# Mutating a minibinder against a Gemmatimonadota four helix bundle protein

The target is a four helix bundle protein from unclassified Gemmatimonadota.

Target sequence: MMPFERLEAWQCCHTLFLAIYRVTSRFPKHELYGLTSQMRRAAFSAPANIAEGSAKQGPREFRRFLDIALGSLAELAYAIRATTDLGLLTMEESRQLDELRAKAGRVTWGLYRRVQKLSNQHHRPTFQPSNLLTLPGGRS

Starting binder sequence: NEEAEATAREIMEEISGLSDQSKKDVVSLLEGLQDVDPDEPEEDPIRLIRWFVMIGGYSEKVQELLIEYLRALRA

All structures and binding outcomes here are computational estimates, and none has been measured.

## Step 1: I55V

The mutation is I55V, in helix 3 of the binder. Predicted verdict: a loss against the starting design, which is the incumbent.

Binder I55 rests against target L70, L73 and A74 and makes a backbone hydrogen bond to target R101. Valine is one carbon smaller and may fill this nonpolar patch less well. The variant cannot be placed reliably on the target, so that explanation is an inference from the old contacts. I55 stays.

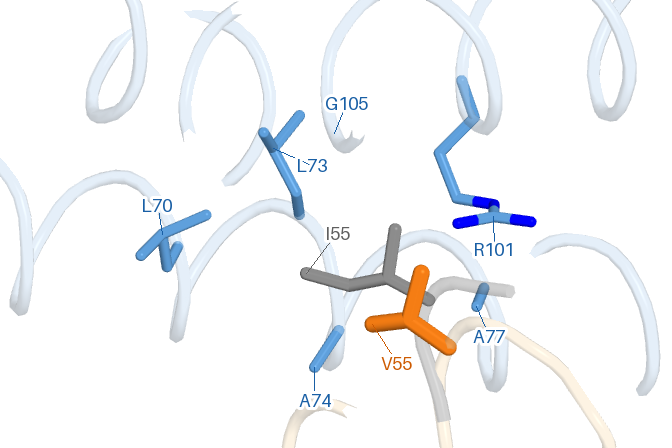
I55V near target L70, L73, A74 and R101, with the old side chain in gray, the new one in orange and target residues in blue. Only one of the repeated predictions is pictured each time, with dashes for its possible hydrogen bonds; the text goes by what most predictions agree on, which may be fewer bonds.

## Step 2: E40L

Under the E40L variant, interaction with the target is predicted to be strongly disfavoured.

E40 sits in a binder loop, where it lies against target R60 and forms a salt bridge with it. Leucine has no charge to offer an arginine, so losing that pairing is a plausible cause, although the variant's binding geometry is uncertain. The incumbent stands.

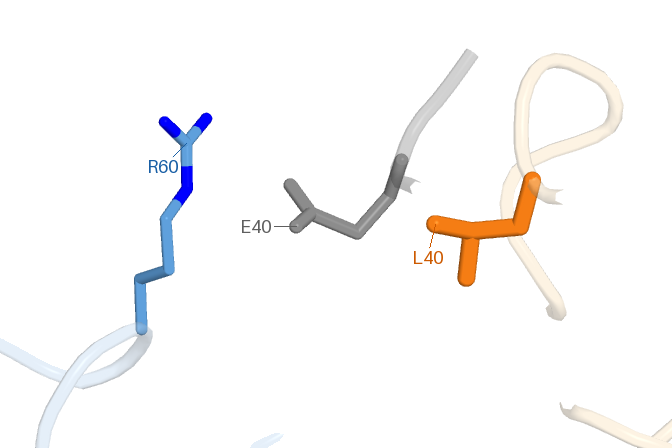
E40L beside target R60, with the variant laid onto the earlier design's pose.

## Step 3: V27H

Computationally, the binder carrying V27H binds far less favourably than the incumbent.

V27, in binder helix 2, nestles against target P129, S130 and L133. Histidine is both larger and more polar, and either property could be unwelcome beside proline and leucine. No dependable model of the new complex is available to distinguish the two. Valine is retained.

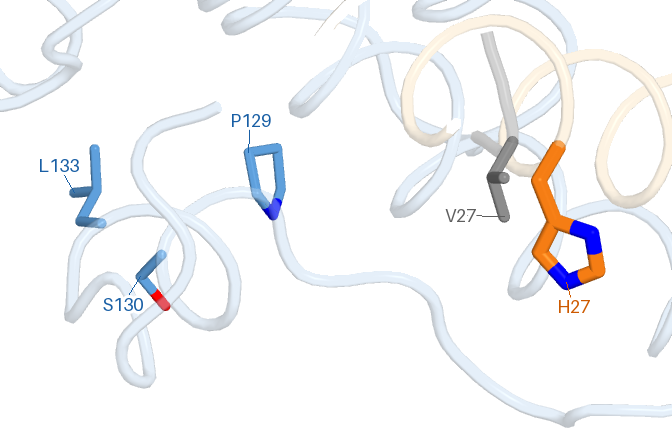
V27H among target P129, S130 and L133.

## Step 4: V27F

This step tests V27F at the same position. Predicted verdict: a large loss.

Phenylalanine presents a nonpolar ring to target P129, S130 and L133, yet this variant also lacks a convincing placement. Polarity alone therefore cannot account for both results. The simplest shared explanation is that a ring is too bulky for the space valine occupies. V27 stays.

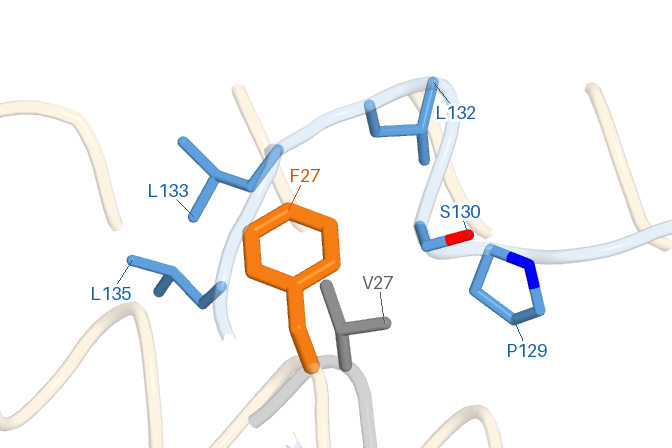
V27F with target P129, S130, L132, L133 and L135.

## Step 5: L29K, L30Q and E40Y

With L29K, L30Q and E40Y together, interaction is expected to be heavily disfavoured.

In the incumbent, the helix 2 leucines L29 and L30 touch target W109 and P129 respectively, while binder E40 pairs with target R60. The mutations make two hydrophobic side chains polar and remove an acid. Any of these could hurt, and the uncertain complex does not let us divide the blame. All three are discarded.

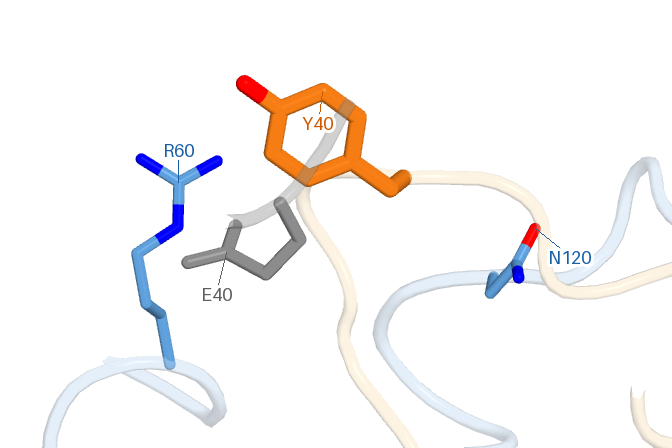
E40Y near target R60 and N120, with the variant superimposed on the earlier design's pose.

## Step 6: D37T

In the computation, the binder carrying D37T binds much less favourably than the incumbent.

Binder loop residue D37 only grazes target N120, and the variant has no reliable bound arrangement, so the contacts do not explain this result. Aspartate often shapes turns by hydrogen bonding to nearby backbone, a role that threonine might fill poorly, but this is conjecture. D37 is kept.

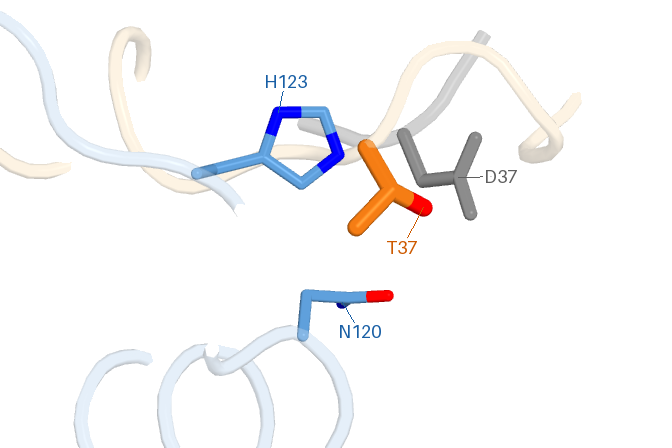
D37T near target N120 and H123.

## Step 7: E5D, D20A and E43N

The mutations are E5D, D20A and E43N. Computed verdict: a large loss.

Binder E5, in helix 1, leans on target F127, and binder D20, in helix 2, has no consistent partner on the target. Binder loop residue E43 forms a salt bridge with target R63 and hydrogen bonds with target Y112 and Q116. A shorter, neutral asparagine could disrupt that network, but its effect is not isolated and the new contacts are uncertain. The incumbent stands.

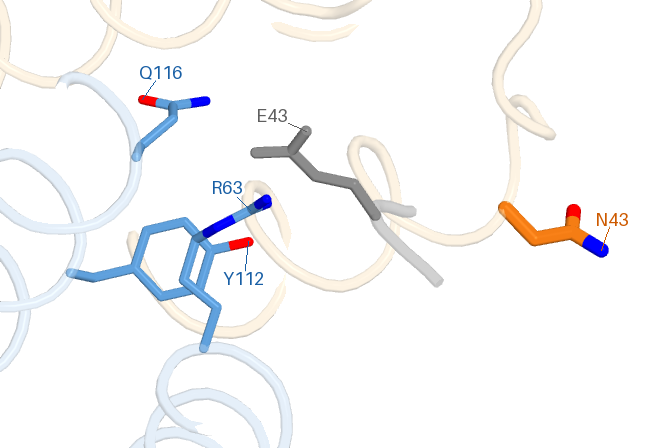
E43N with target R63, Y112 and Q116, the variant overlaid on the earlier design's pose.

## Step 8: V36I, D37E and E40Q

Under the variant combining V36I, D37E and E40Q, interaction is predicted to be disfavoured.

In the binder loop, V36 and D37 merely brush target Q116 and N120 respectively, and each grows by a carbon. E40Q keeps roughly the same shape but removes the charge facing target R60. The result is consistent with a need for that charge, though a combined change without a trustworthy structure cannot establish it. None is kept.

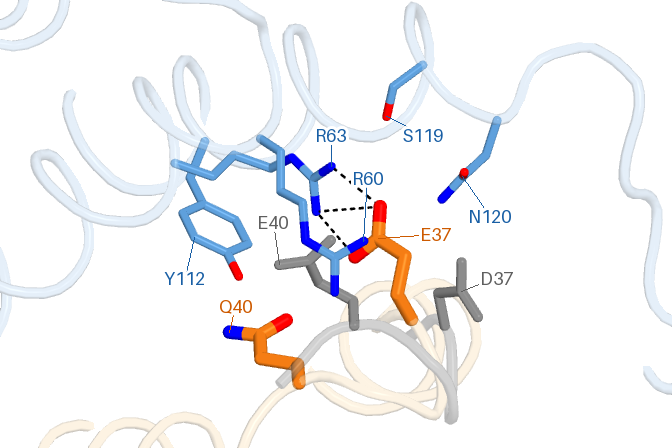
D37E and E40Q near target R60, R63, Y112, S119 and N120.

## Step 9: G32I, G56F and A75Q

Computationally, the binder carrying G32I, G56F and A75Q binds far more favourably than the incumbent.

Binder G32, in helix 2, offers only a backbone hydrogen bond to target Q116, whereas isoleucine reaches target W109, Y112, R113 and Q116. Binder G56, in helix 3, has no lasting contact, whereas phenylalanine meets target R106 and W109. Binder position 75 has no regular target partner before or after.

Elsewhere, binder F52 now touches target W109, and binder E43 settles against target R63. Binder Q21 and D25 lose their packing against target R106, and binder D35 loses its salt bridge to target R113. Burying the target's tryptophan under nonpolar side chains probably outweighs these losses, though no single mutation can take the credit. All three enter the new incumbent.

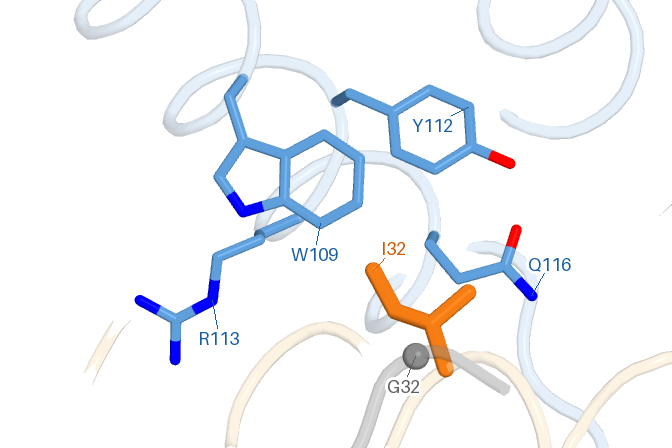
G32I with target W109, Y112, R113 and Q116.

## Step 10: E5P

The mutation is E5P, in binder helix 1. Predicted verdict: a loss.

Proline still touches target F127, and binder F56 gains a contact with target G105, but binder R9 parts from target L132. Proline lacks a backbone amide hydrogen and restricts the chain's geometry, so it may distort the start of the helix enough to shift R9. E5 stays.

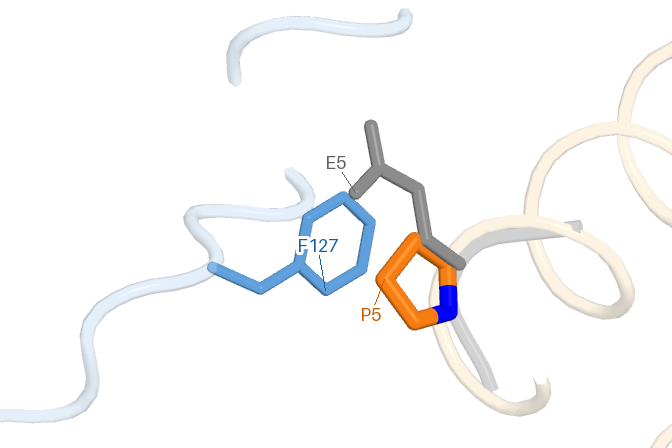
E5P beside target F127.

## Step 11: W51Y

Under the W51Y variant, interaction with the target is predicted to be favoured.

In the incumbent, W51 of helix 3 lies across target D67, L70, G71 and A74. Tyrosine keeps the contacts with L70, G71 and A74 and gives up the one with D67. Glycine and alanine leave a shallow surface on a helix, and the smaller ring may settle there with less crowding, although the contacts alone do not establish why. Y51 is carried forward.

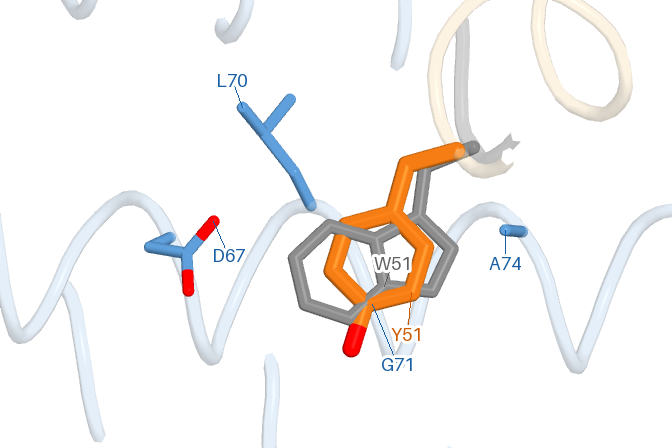
W51Y against target D67, L70, G71 and A74.

## Step 12: K24E

As modelled, the binder carrying K24E binds comparably to the incumbent.

At this position in binder helix 2, both lysine and glutamate touch target L133. A leucine probably senses the hydrocarbon stem that the two share more than their charged tips, which would explain why reversing the charge matters so little. The incumbent keeps K24.

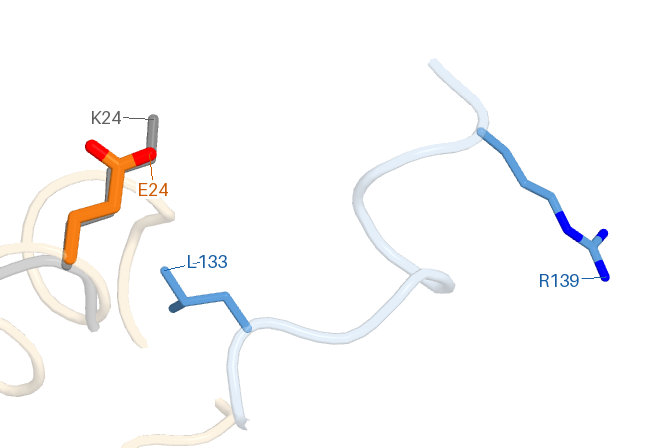
K24E near target L133 and R139.

## Step 13: E5Y, I32Q and F52I

This step tests E5Y, I32Q and F52I. Computed verdict: a large loss.

Binder Y5 keeps target F127 and adds L132, and binder I52 still meets target W109. Binder Q32 stays against target Y112 and R113, but trades isoleucine's packing against W109 and Q116 for a hydrogen bond to W109.

Target W109 also loses its hydrogen bond with binder S28 and its contact with binder L48. Binder R9 leaves target L132, while binder E43 gains a hydrogen bond to target Q116. Poorer nonpolar cover for the tryptophan is a reasonable explanation, without singling out one mutation. The set is dropped.

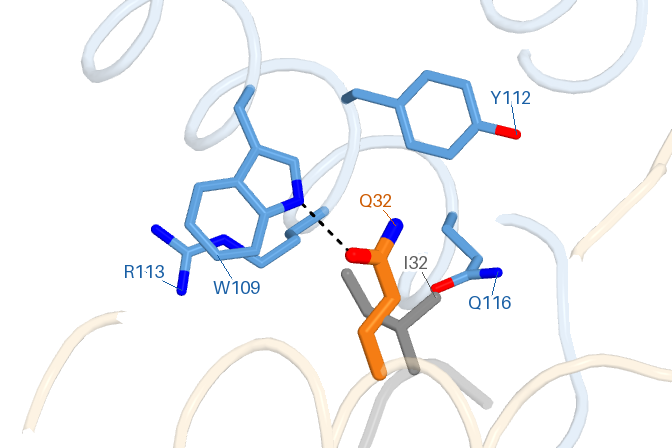
I32Q among target W109, Y112, R113 and Q116.

## Step 14: M54A

With M54A, interaction with the target is expected to be essentially unaffected.

Alanine at this site in binder helix 3 still touches target A74, suggesting that most of the methionine side chain is dispensable. Binder R9 loses target L132 here too, at no evident cost, which cautions against blaming that contact for the losses in steps 10 and 13. M54 remains.

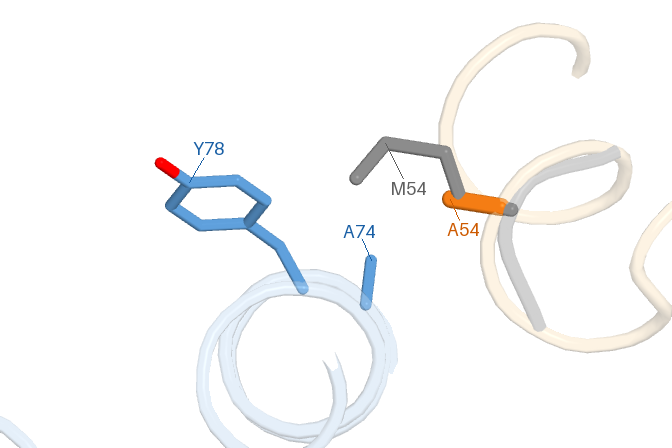
M54A near target A74 and Y78.

## Step 15: F52D

Computationally, the binder carrying F52D binds far less favourably than the incumbent.

F52, in binder helix 3, lies against target W109. Aspartate replaces its broad nonpolar face with a small charged group that is costly to remove from water. This could spoil the interface or the binder's own packing, and the variant's placement is too uncertain to say which. F52 is retained.

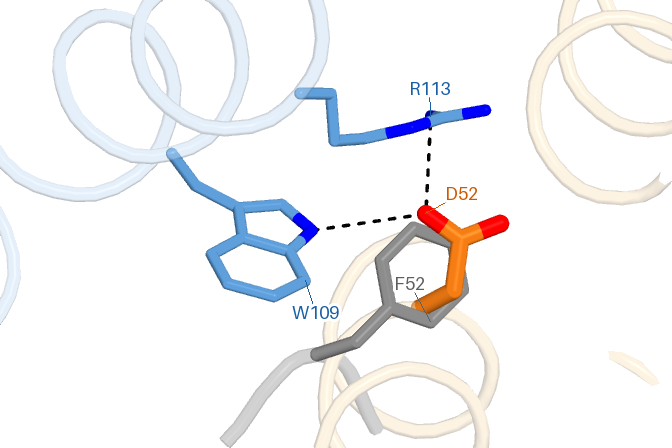
F52D near target W109 and R113.

## Step 16: L48V

The mutation is L48V, in binder helix 3. Predicted verdict: a loss.

Both side chains contact target W109 and Y112, so a change of partners does not explain the result. Valine is shorter and less suited to helices, and may hold the same aromatic pair less snugly. L48 stays.

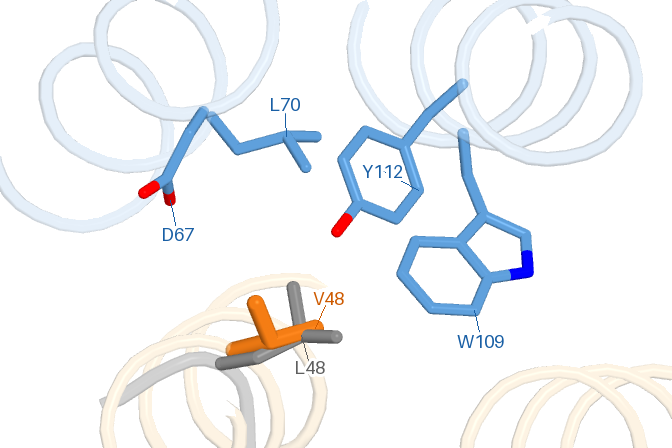
L48V with target D67, L70, W109 and Y112.

## Step 17: E31Y, E40D and F52M

Under the variant combining E31Y, E40D and F52M, interaction is predicted to be strongly disfavoured.

In binder helix 2, Y31 preserves the contact with target P129 and adds packing and hydrogen bonds with target Q128 and S130. Binder D40 keeps the salt bridge to target R60, and binder M52 still meets target W109. Binder R9 loses target L132, a change tolerated in step 14.

These contacts do not account for so large a loss, and they show that extra hydrogen bonds need not improve a prediction. The incumbent stands.

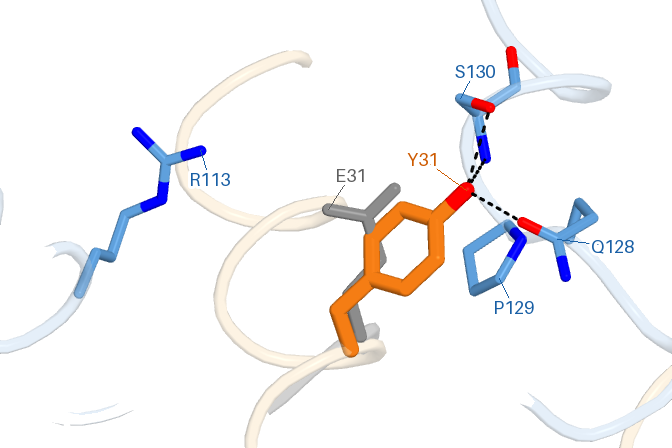
E31Y with target R113, Q128, P129 and S130.

## Step 18: S28M

In the computation, the binder carrying S28M binds more favourably than the incumbent.

S28, in binder helix 2, hydrogen bonds to target W109 and touches target R113. Methionine gives up that bond and lies along target W109, G110 and R113. Its flexible, nonpolar chain plausibly fills the space that the glycine leaves beside the tryptophan.

Binder D25 regains its packing against target R106, and binder D35 its salt bridge to target R113, which may also help. Binder I32 exchanges packing for a backbone hydrogen bond at target Q116, and binder I55 loses a contact with target G105. M28 joins the incumbent.

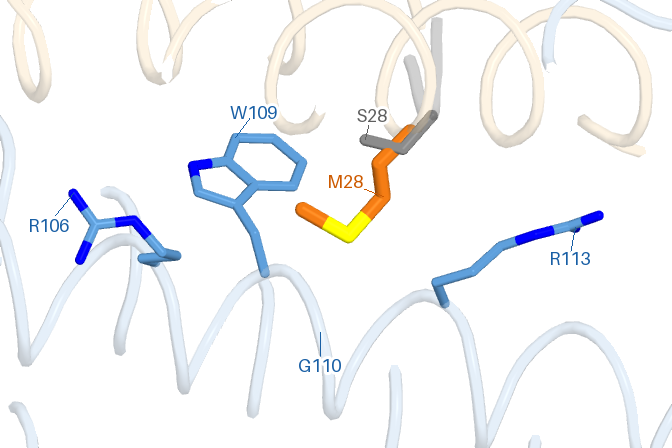
S28M with target R106, W109, G110 and R113.

## Step 19: I32L, V36A and E43K

The mutations are I32L, V36A and E43K. Predicted verdict: a large loss.

Binder L32 keeps isoleucine's partners, and binder position 36 still only skims target Q116. Binder K43, however, loses glutamate's salt bridge to target R63 and hydrogen bond to target Y112. Binder M28 and Q34 also part from target G110 and P129 respectively, and binder D35 loses a backbone hydrogen bond to target Q116.

Placing a positive charge near an arginine is the likeliest cause, although it is not tested alone. None of the three is kept.

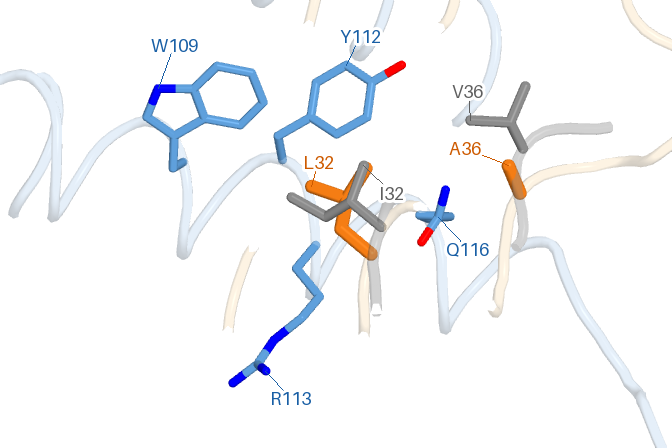
I32L and V36A near target W109, Y112, R113 and Q116.

## The resulting design

The best design overall is the incumbent from step 18, carrying S28M, G32I, W51Y, G56F and A75Q. It is predicted to bind far better than the starting design, and its interface is modelled with confidence.

Final binder sequence: NEEAEATAREIMEEISGLSDQSKKDVVMLLEILQDVDPDEPEEDPIRLIRYFVMIFGYSEKVQELLIEYLRALRQ

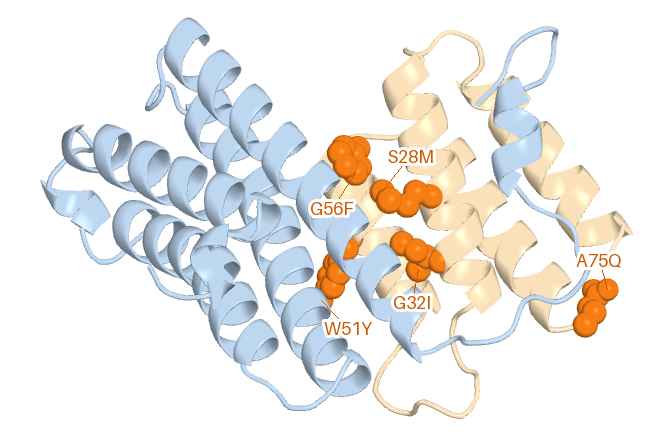
The whole final complex, with the target in pale blue, the binder in pale orange and the side chains that differ from the start as orange spheres.

## What this target wants from a binder

The predictions chiefly favour a nonpolar enclosure around target W109, supplied by binder M28, L29 and I32 in helix 2 and L48, F52, I55 and F56 in helix 3. Single mutations support methionine at 28, leucine at 48, phenylalanine at 52 and isoleucine at 55, while I32 and F56 earn their place as part of a group. Against target L70, G71 and A74, binder position 51 does better with tyrosine than tryptophan.

The favoured design also matches the target's charges. Binder E40, E42 and E43 face target R60, R64 and R63, binder D25 pairs with target R106, binder E31 and D35 with target R113, and binder R47 with target D67. Near target P129 and L133, the preference is for a compact valine at binder position 27. Binder positions 24 and 54 appear more permissive.

On the binder, the predictions argue against rings at 27, proline at 5, shortening 48 or 55 to valine, an acid at 52, and removing the loop's acids, including D37 despite its slight contact with the target.